The helical surface of the circadian clock protein KaiA from Cylindrospermopsis poses a mixed chemical problem. Leucine and phenylalanine side chains lie among lysines, arginines and glutamates, so a binder must cover nonpolar patches while accommodating charges of both signs.

Target sequence: MTDGERQELLKKLKLDYGRILLNYFSVDQNLKTTIDQFISTLFCANIPVPQVIEIHMELIDEFSKQLKLEGRSDETLLDYRLTLIDVLANLCEVYRCSTSRIT

Starting antibody Fv: VH: EVQLVQSGAEVKKPGDSLKISCKGSGYTFTDYYIGWVRQKPGKGLEWMGIIDPDFSTKRYSPSSLGQVSISVDKSISTAYLQWSSLKASDTAMYYCARLGQIVGGSSSDDDGDYWGQGTLVTVSS VL: QSVLTQPPSVSAAPGQKVTISCSGSNSIIEKNDVSWYQQLPETAPKLLIYENNKRPSGIPDRFSGSKSGTSATLGITGLQTGDEADYYCGTLLPYIMKLVFGTGTKVTVL

Backbone model:
Amino acid sequence: MTDGERQELLKKLKLDYGRILLNYFSVDQNLKTTIDQFISTLFCANIPVPQVIEIHMELIDEFSKQLKLEGRSDETLLDYRLTLIDVLANLCEVYRCSTSRIT
Amino acid sequence: EVQLVQSGAEVKKPGDSLKISCKGSGYTFTDYYIGWVRQKPGKGLEWMGIIDPDFSTKRYSPSSLGQVSISVDKSISTAYLQWSSLKASDTAMYYCARLGQIVGGSSSDDDGDYWGQGTLVTVSS
Amino acid sequence: QSVLTQPPSVSAAPGQKVTISCSGSNSIIEKNDVSWYQQLPETAPKLLIYENNKRPSGIPDRFSGSKSGTSATLGITGLQTGDEADYYCGTLLPYIMKLVFGTGTKVTVL
Repeated sequence: MTDGERQELLKKLKLDYGRILLNYFSVDQNLKTTIDQFISTLFCANIPVPQVIEIHMELIDEFSKQLKLEGRSDETLLDYRLTLIDVLANLCEVYRCSTSRIT
Repeated sequence: EVQLVQSGAEVKKPGDSLKISCKGSGYTFTDYYIGWVRQKPGKGLEWMGIIDPDFSTKRYSPSSLGQVSISVDKSISTAYLQWSSLKASDTAMYYCARLGQIVGGSSSDDDGDYWGQGTLVTVSS
Repeated sequence: QSVLTQPPSVSAAPGQKVTISCSGSNSIIEKNDVSWYQQLPETAPKLLIYENNKRPSGIPDRFSGSKSGTSATLGITGLQTGDEADYYCGTLLPYIMKLVFGTGTKVTVL
């Protein structure tokens, strides 16, 4: 994978995770398909798991800055750790399945 | 080529309903916010609302909340702005715009916003 | 209060330089990317500057953007009669789904 291809993939991953993050607690949204597709992308591209955490922290920081511009509390952003846990748990399950039986 | 093509001018009476459209092409419609912007005669640009076309999550400006409805049909890459009961004060030019990428996107090679040609709505008795 | 303030008008002779300021409260300019739009008479707005100082393809380099502290500035050098238009600054806050426009500046070529 070229440096250009890797940068385009990272851009897509940030976009996809940002969509999951913003909509995670919306009452009218079903995110399961979106999360499954995101996990598949991470797995198939062999993305280092710590990089998922880096993406999360970057987006939360940006979100916090914008909430503060409107004078809104950013305390609820801690709840988005559940989004990260959900993604990481599903990614771990995919890896578990892929290594437990090959035949 | 990125294009936003809006529906044609409308002449209406107070109390009429109206739905105007904005069709996007030349890009992945669901990757960018769509904004609606009003410009009353002789006045500046005033945002009305923003929609995420993939999830249909939206936010209205305070002056537009409860006054209009924003929606999307992503199967035909089209956004809508709709009134249930027009007022004379709704006479304005209405623009749609493809805004920056929804969160997490890079801005490196994207040339920013694209605007529709505008839809003139005239409401008079 | 998310308001971006611009001077109502500026004017200069052909060939001269004009600058248009855009200022806002609550560090909105300092913390966020600023775009600039040109609206020629009876036309839709057109993007001139994005990400504070970047020009889209097809925008001549006599249009420039800069940002310092709580103020953003659009510069137009080599002023031409075709530059007579309304100019707006704006910023998108995508995480809270908010769009803020400046009050607009009419540029007159003398």

All structures were predicted, and every outcome was calculated from those models rather than measured. Binder residues are marked HC (heavy chain) or LC (light chain), and unmarked residues belong to the target. Numbering is sequential along each chain.

In the starting model, HC D52 and HC D54 formed salt bridges with R19, while HC F55 packed alongside. LC Y95 and LC I96 lay against the region around F63 and Q66, and HC R59 and LC K98 paired with E70.

## Candidate 1

HC D52->A + HC G105->F + HC S106->Y was predicted to be strongly deleterious. HC D52 had neutralized R19, whereas the two CDR-H3 residues had made no stable contact. The variant could not be placed reliably on the target. Either the missing carboxylate or the added loop bulk may have been responsible.

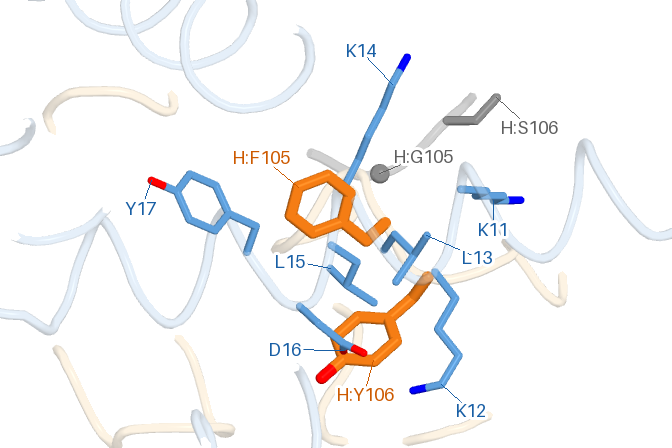
HC G105->F + HC S106->Y overlaid on the earlier pose near K12, L15 and D16, with old side chains gray, new ones orange and target residues blue. Here and below, any dashes link polar atoms that lie close in one sampled model; the discussion ignores those that don't recur across predictions.

## Candidate 2

With LC I96->K, predicted affinity decreased sharply. The isoleucine had packed against F63, Q66, L67 and E70, and no dependable binding mode emerged without it. Lysine could in principle pair with E70, but putting a charge against phenylalanine and leucine probably cost more.

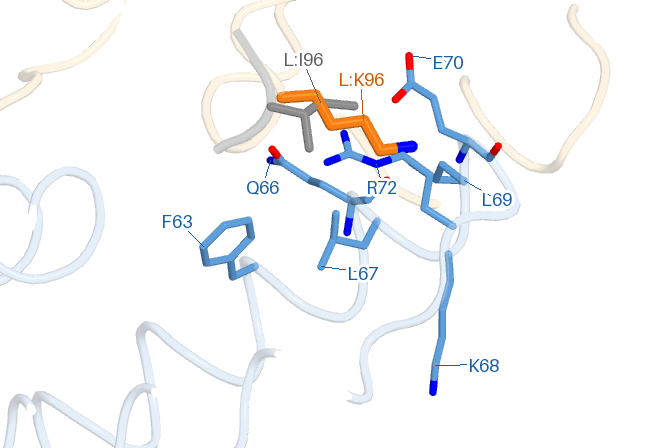
LC I96->K overlaid on the earlier pose beside F63, Q66, L67 and E70.

## Candidate 3

LC N32->Y was favored by the calculation and became the current lead. The asparagine in CDR-L1 had only grazed Q66 and L69. The longer tyrosine hydrogen-bonded to E62, and HC Q101 gained a hydrogen bond to K11, suggesting an adjustment across the interface.

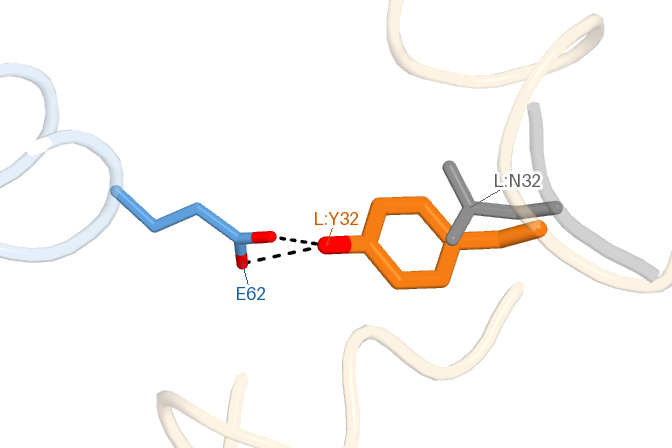
LC N32->Y beside E62, with the old binder overlaid on the new pose.

## Candidate 4

LC Y32->D was predicted to be neutral, and tyrosine was retained. Aspartate made no persistent contact, and the bond to E62 disappeared along with several HC polar interactions, while HC V103 gained packing on L15. The tyrosine hydrogen bond therefore appeared dispensable, and the contacts did not explain why aspartate did about as well.

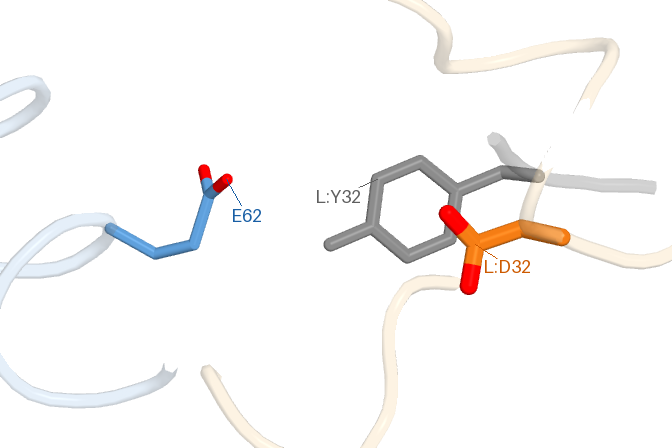
LC Y32->D near E62.

## Candidate 5

Computed binding went down with HC I102->Y + LC D33->N + LC Y95->W. HC Y102 packed on L15, which isoleucine had only brushed, and LC N33 lost a marginal contact with K11. In the current lead, LC Y95 lay against K14, L15 and L59; tryptophan kept these partners and added E62. The extra packing, and a salt bridge from LC K98 to E70, came at the expense of the bond between HC Q101 and K11. No substitution could be singled out, and none was kept.

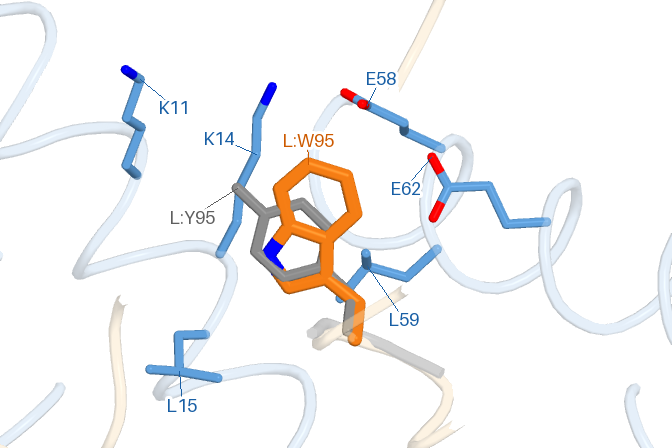
LC Y95->W among K14, L15, L59 and E62.

## Candidate 6

The calculation strongly disfavored HC G105->R + LC Y32->V + LC Y95->V, and no credible complex was obtained. Valine could neither reproduce the hydrogen bond from LC Y32 to E62 nor match the reach of LC Y95 across K14, L15 and L59. Arginine also introduced a positive charge where glycine had approached K12. Since LC 32 had tolerated aspartate, the other two substitutions were the likelier causes.

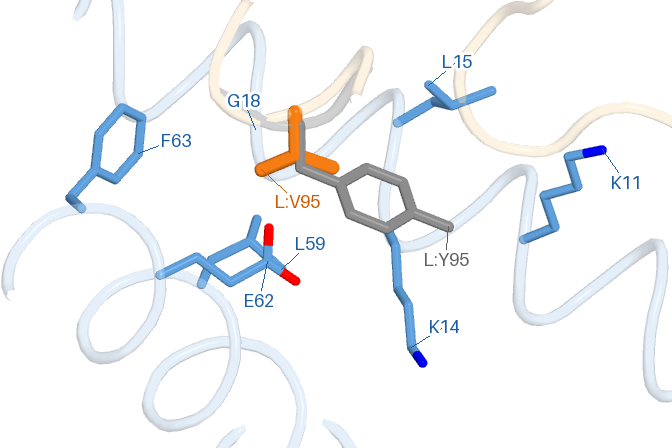
LC Y95->V overlaid on the earlier pose near K14, L15 and L59.

## Candidate 7

HC V103->D + LC M97->W lowered predicted affinity and was discarded. The backbone hydrogen bond at HC 103 moved from R19 to K12, and the aspartate formed no salt bridge despite its basic neighbors. Tryptophan packed on L22 as methionine had. HC T57 gained packing on N23, but HC Q101 lost its bond to K11, possibly reflecting a less favorable CDR-H3 placement.

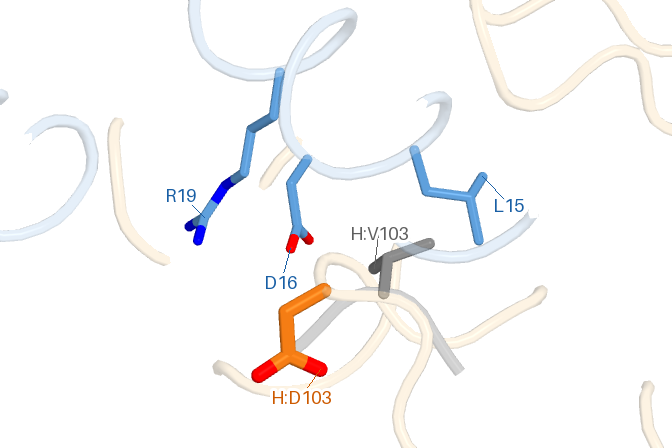
HC V103->D near L15, D16 and R19.

## Candidate 8

HC D54->L + LC L93->F was predicted to be beneficial, and both substitutions were carried forward. At HC 54, a salt bridge with R19 gave way to packing on R19 and N30. HC F55 gained packing on D28 and N30, and HC T30 gained a backbone hydrogen bond to R19, although LC K98 lost contact with Q66. Neither residue at LC 93 touched the target consistently. With HC D52 still present, covering the aliphatic stem of R19 may have been worth more than a second carboxylate, but the leucine was not tested alone.

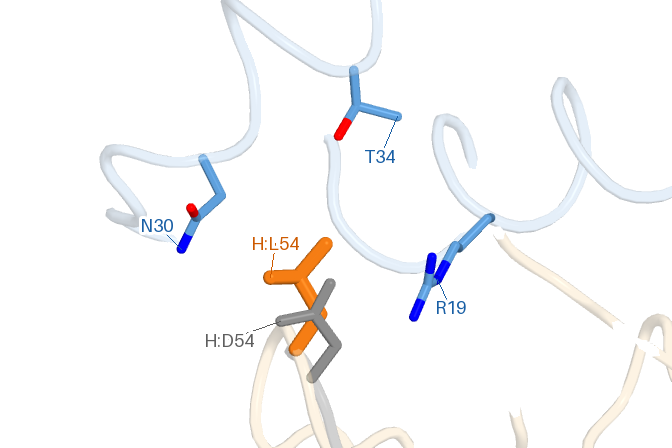
HC D54->L beside R19, N30 and T34.

## Candidate 9

HC G104->Y left computed binding essentially unchanged and was not adopted. Glycine had made only glancing contact with K12 and R19, whereas tyrosine packed on L15, D16 and R19. However, HC Q101 lost its packing on L15, and HC V103 its backbone bond to R19. The ring appeared to replace existing interactions with others of similar value.

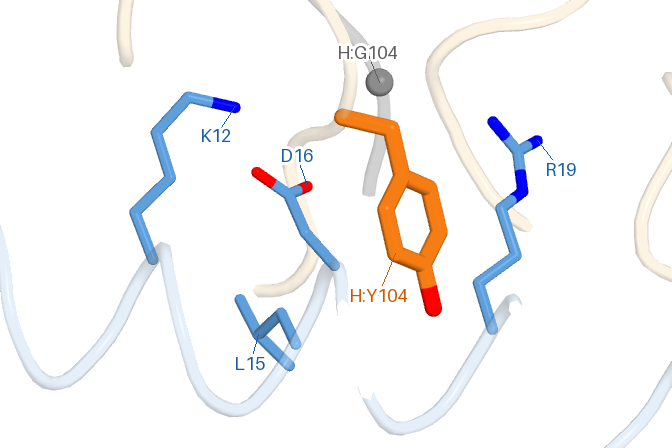
HC G104->Y among K12, L15, D16 and R19.

## Candidate 10

Predicted affinity fell steeply for HC F55->R + HC T57->S + LC Y95->Q, which yielded no reliable pose. HC F55 had covered R19, N23, D28, N30 and L31, with HC T57 hydrogen-bonding to N23 and LC Y95 resting on K14, L15 and L59. Removing both rings and placing an arginine near R19 plausibly weakened two anchoring regions at once.

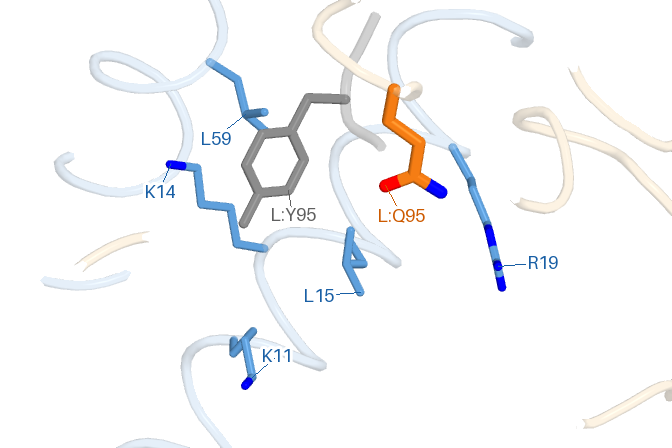
LC Y95->Q near K14, L15 and L59.

## Candidate 11

HC G104->L + LC Y95->R was heavily disfavored by the calculation. Leucine packed on R19, with the same losses at HC Q101 and HC V103 as in candidate 9. Arginine formed salt bridges with E58 and E62, but it gave up L15 and approached the like-charged K14. LC K31 lost its salt bridge to E62, while LC E51 gained one to K11. Because HC 104 had tolerated a larger residue, the arginine was the more probable liability.

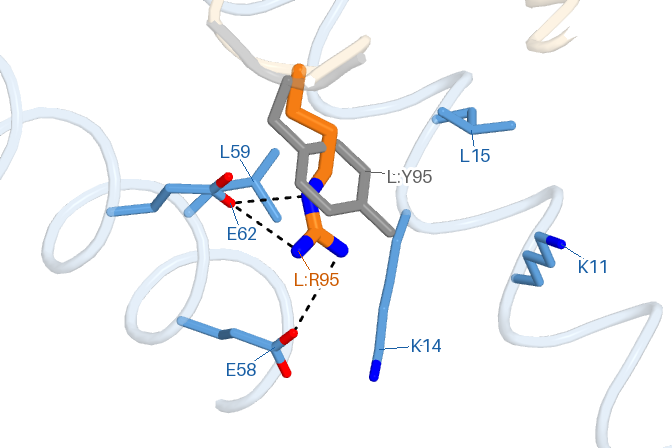
LC Y95->R among K14, E58, L59 and E62.

## Candidate 12

Computed binding went up with HC G104->Y + LC K31->W + LC L99->T, which became the current lead. This time the tyrosine hydrogen-bonded to E8 and packed on E8, K11, K12 and L15. Tryptophan traded the lysine's salt bridge with E62 for packing on K65 and L69, while LC 99 remained out of steady contact. Packing also appeared between HC I102 and R19, LC N26 and L69, and LC F93 and Q66, although several polar interactions were lost. As HC G104->Y alone had been neutral, the gain seemed to require one or both LC substitutions.

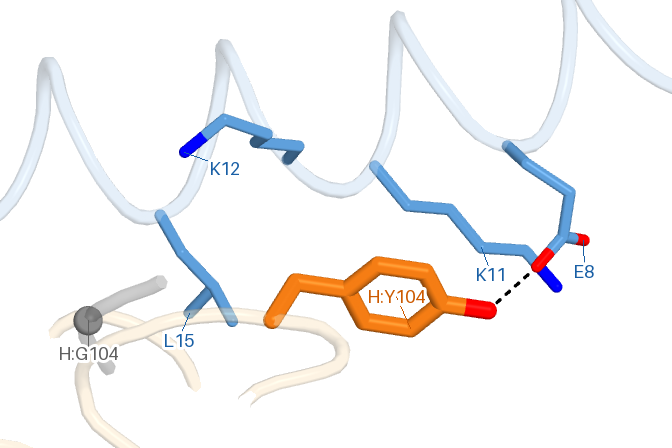
HC G104->Y beside E8, K11, K12 and L15, with the old binder overlaid on the new pose.

## Candidate 13

HC I102->L + LC P94->L + LC M97->Q was predicted to be severely deleterious. HC L102 lost the packing on R19. LC L94 skimmed L15 and Q66 where proline had skimmed E62, and LC Q97 gained contact with L22. HC Y104 moved from E8 and K11 toward R19, suggesting that the arrangement of CDR-H3 had been disturbed.

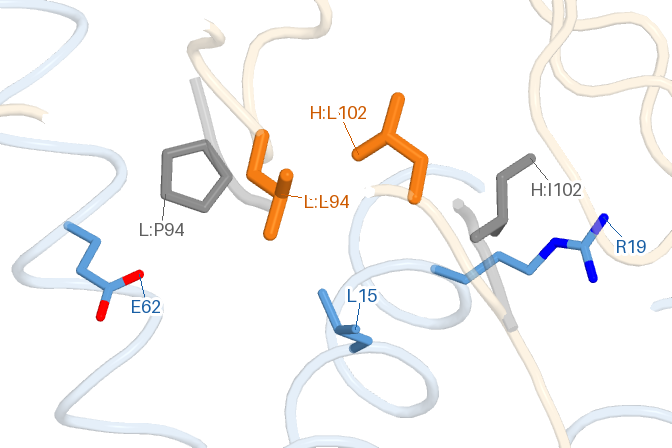
LC P94->L + HC I102->L near L15, R19 and E62.

## Candidate 14

For HC I102->L + LC L92->F + LC M97->Q, computed binding went down markedly. Neither LC position held a target contact before or after substitution. HC L102 again left R19, and HC Y104 lost E8 and K12. The beta-branched isoleucine may have supported the loop, although indirect effects of the LC substitutions could not be excluded.

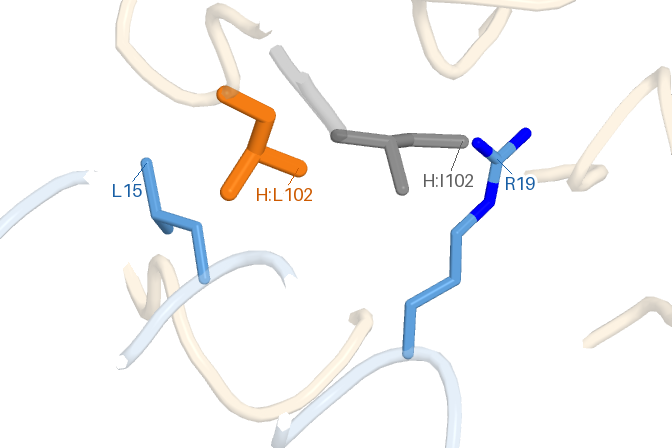
HC I102->L near L15 and R19.

## Candidate 15

LC P94->L alone caused a large decrease in predicted affinity. Proline had scarcely reached E62, and leucine gained packing on L15. However, HC Y104 lost both L15 and its bond to E8, and HC I102 left R19. The proline probably mattered by constraining CDR-L3, and leucine may also have competed with the tyrosine for L15.

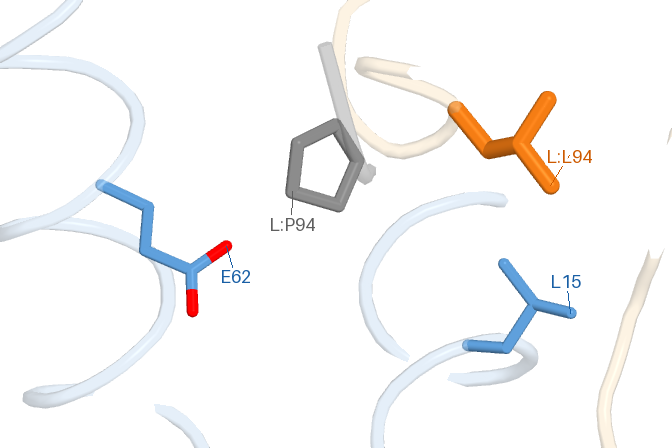
LC P94->L near L15 and E62.

## Final design and site preferences

Candidate 12 was the best design overall, with a confidently modelled interface and much stronger predicted binding than the start. It carried HC D54->L + HC G104->Y + LC K31->W + LC N32->Y + LC L93->F + LC L99->T.

Final sequences: VH: EVQLVQSGAEVKKPGDSLKISCKGSGYTFTDYYIGWVRQKPGKGLEWMGIIDPLFSTKRYSPSSLGQVSISVDKSISTAYLQWSSLKASDTAMYYCARLGQIVYGSSSDDDGDYWGQGTLVTVSS VL: QSVLTQPPSVSAAPGQKVTISCSGSNSIIEWYDVSWYQQLPETAPKLLIYENNKRPSGIPDRFSGSKSGTSATLGITGLQTGDEADYYCGTLFPYIMKTVFGTGTKVTVL

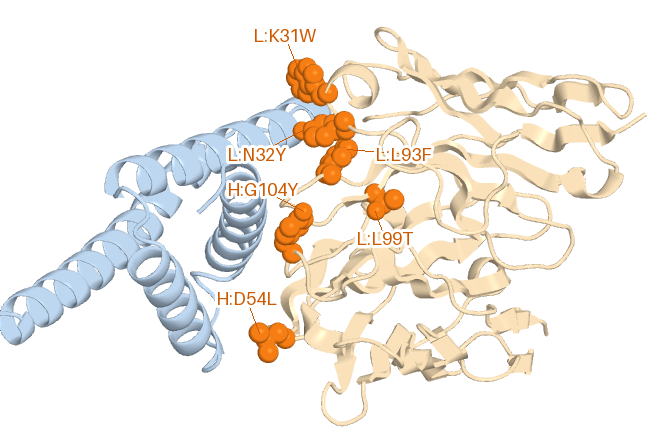
The final complex, with the target pale blue, the binder pale orange and side chains differing from the start shown as orange spheres.

The predictions favored nonpolar coverage of this charged surface, supported by selected polar partners. Around R19, the preferred arrangement combined a carboxylate at HC 52 with leucine at HC 54, phenylalanine at HC 55 and isoleucine at HC 102. Tyrosine at LC 95 covered K14, L15 and L59, and a hydrophobic residue at LC 96 suited F63. Tyrosine at HC 104 near E8 and tryptophan at LC 31 near L69 were favored in combination, while HC R59 and LC K98 balanced E70. LC 32 accepted tyrosine or aspartate about equally.

The clearest changes to avoid were lysine at LC 96 and leucine in place of LC P94. Every candidate replacing HC D52, HC F55, HC I102 or LC Y95 was also disfavored, though always with other substitutions present. New salt bridges or added bulk offered no predicted advantage by themselves when they displaced contacts already in place.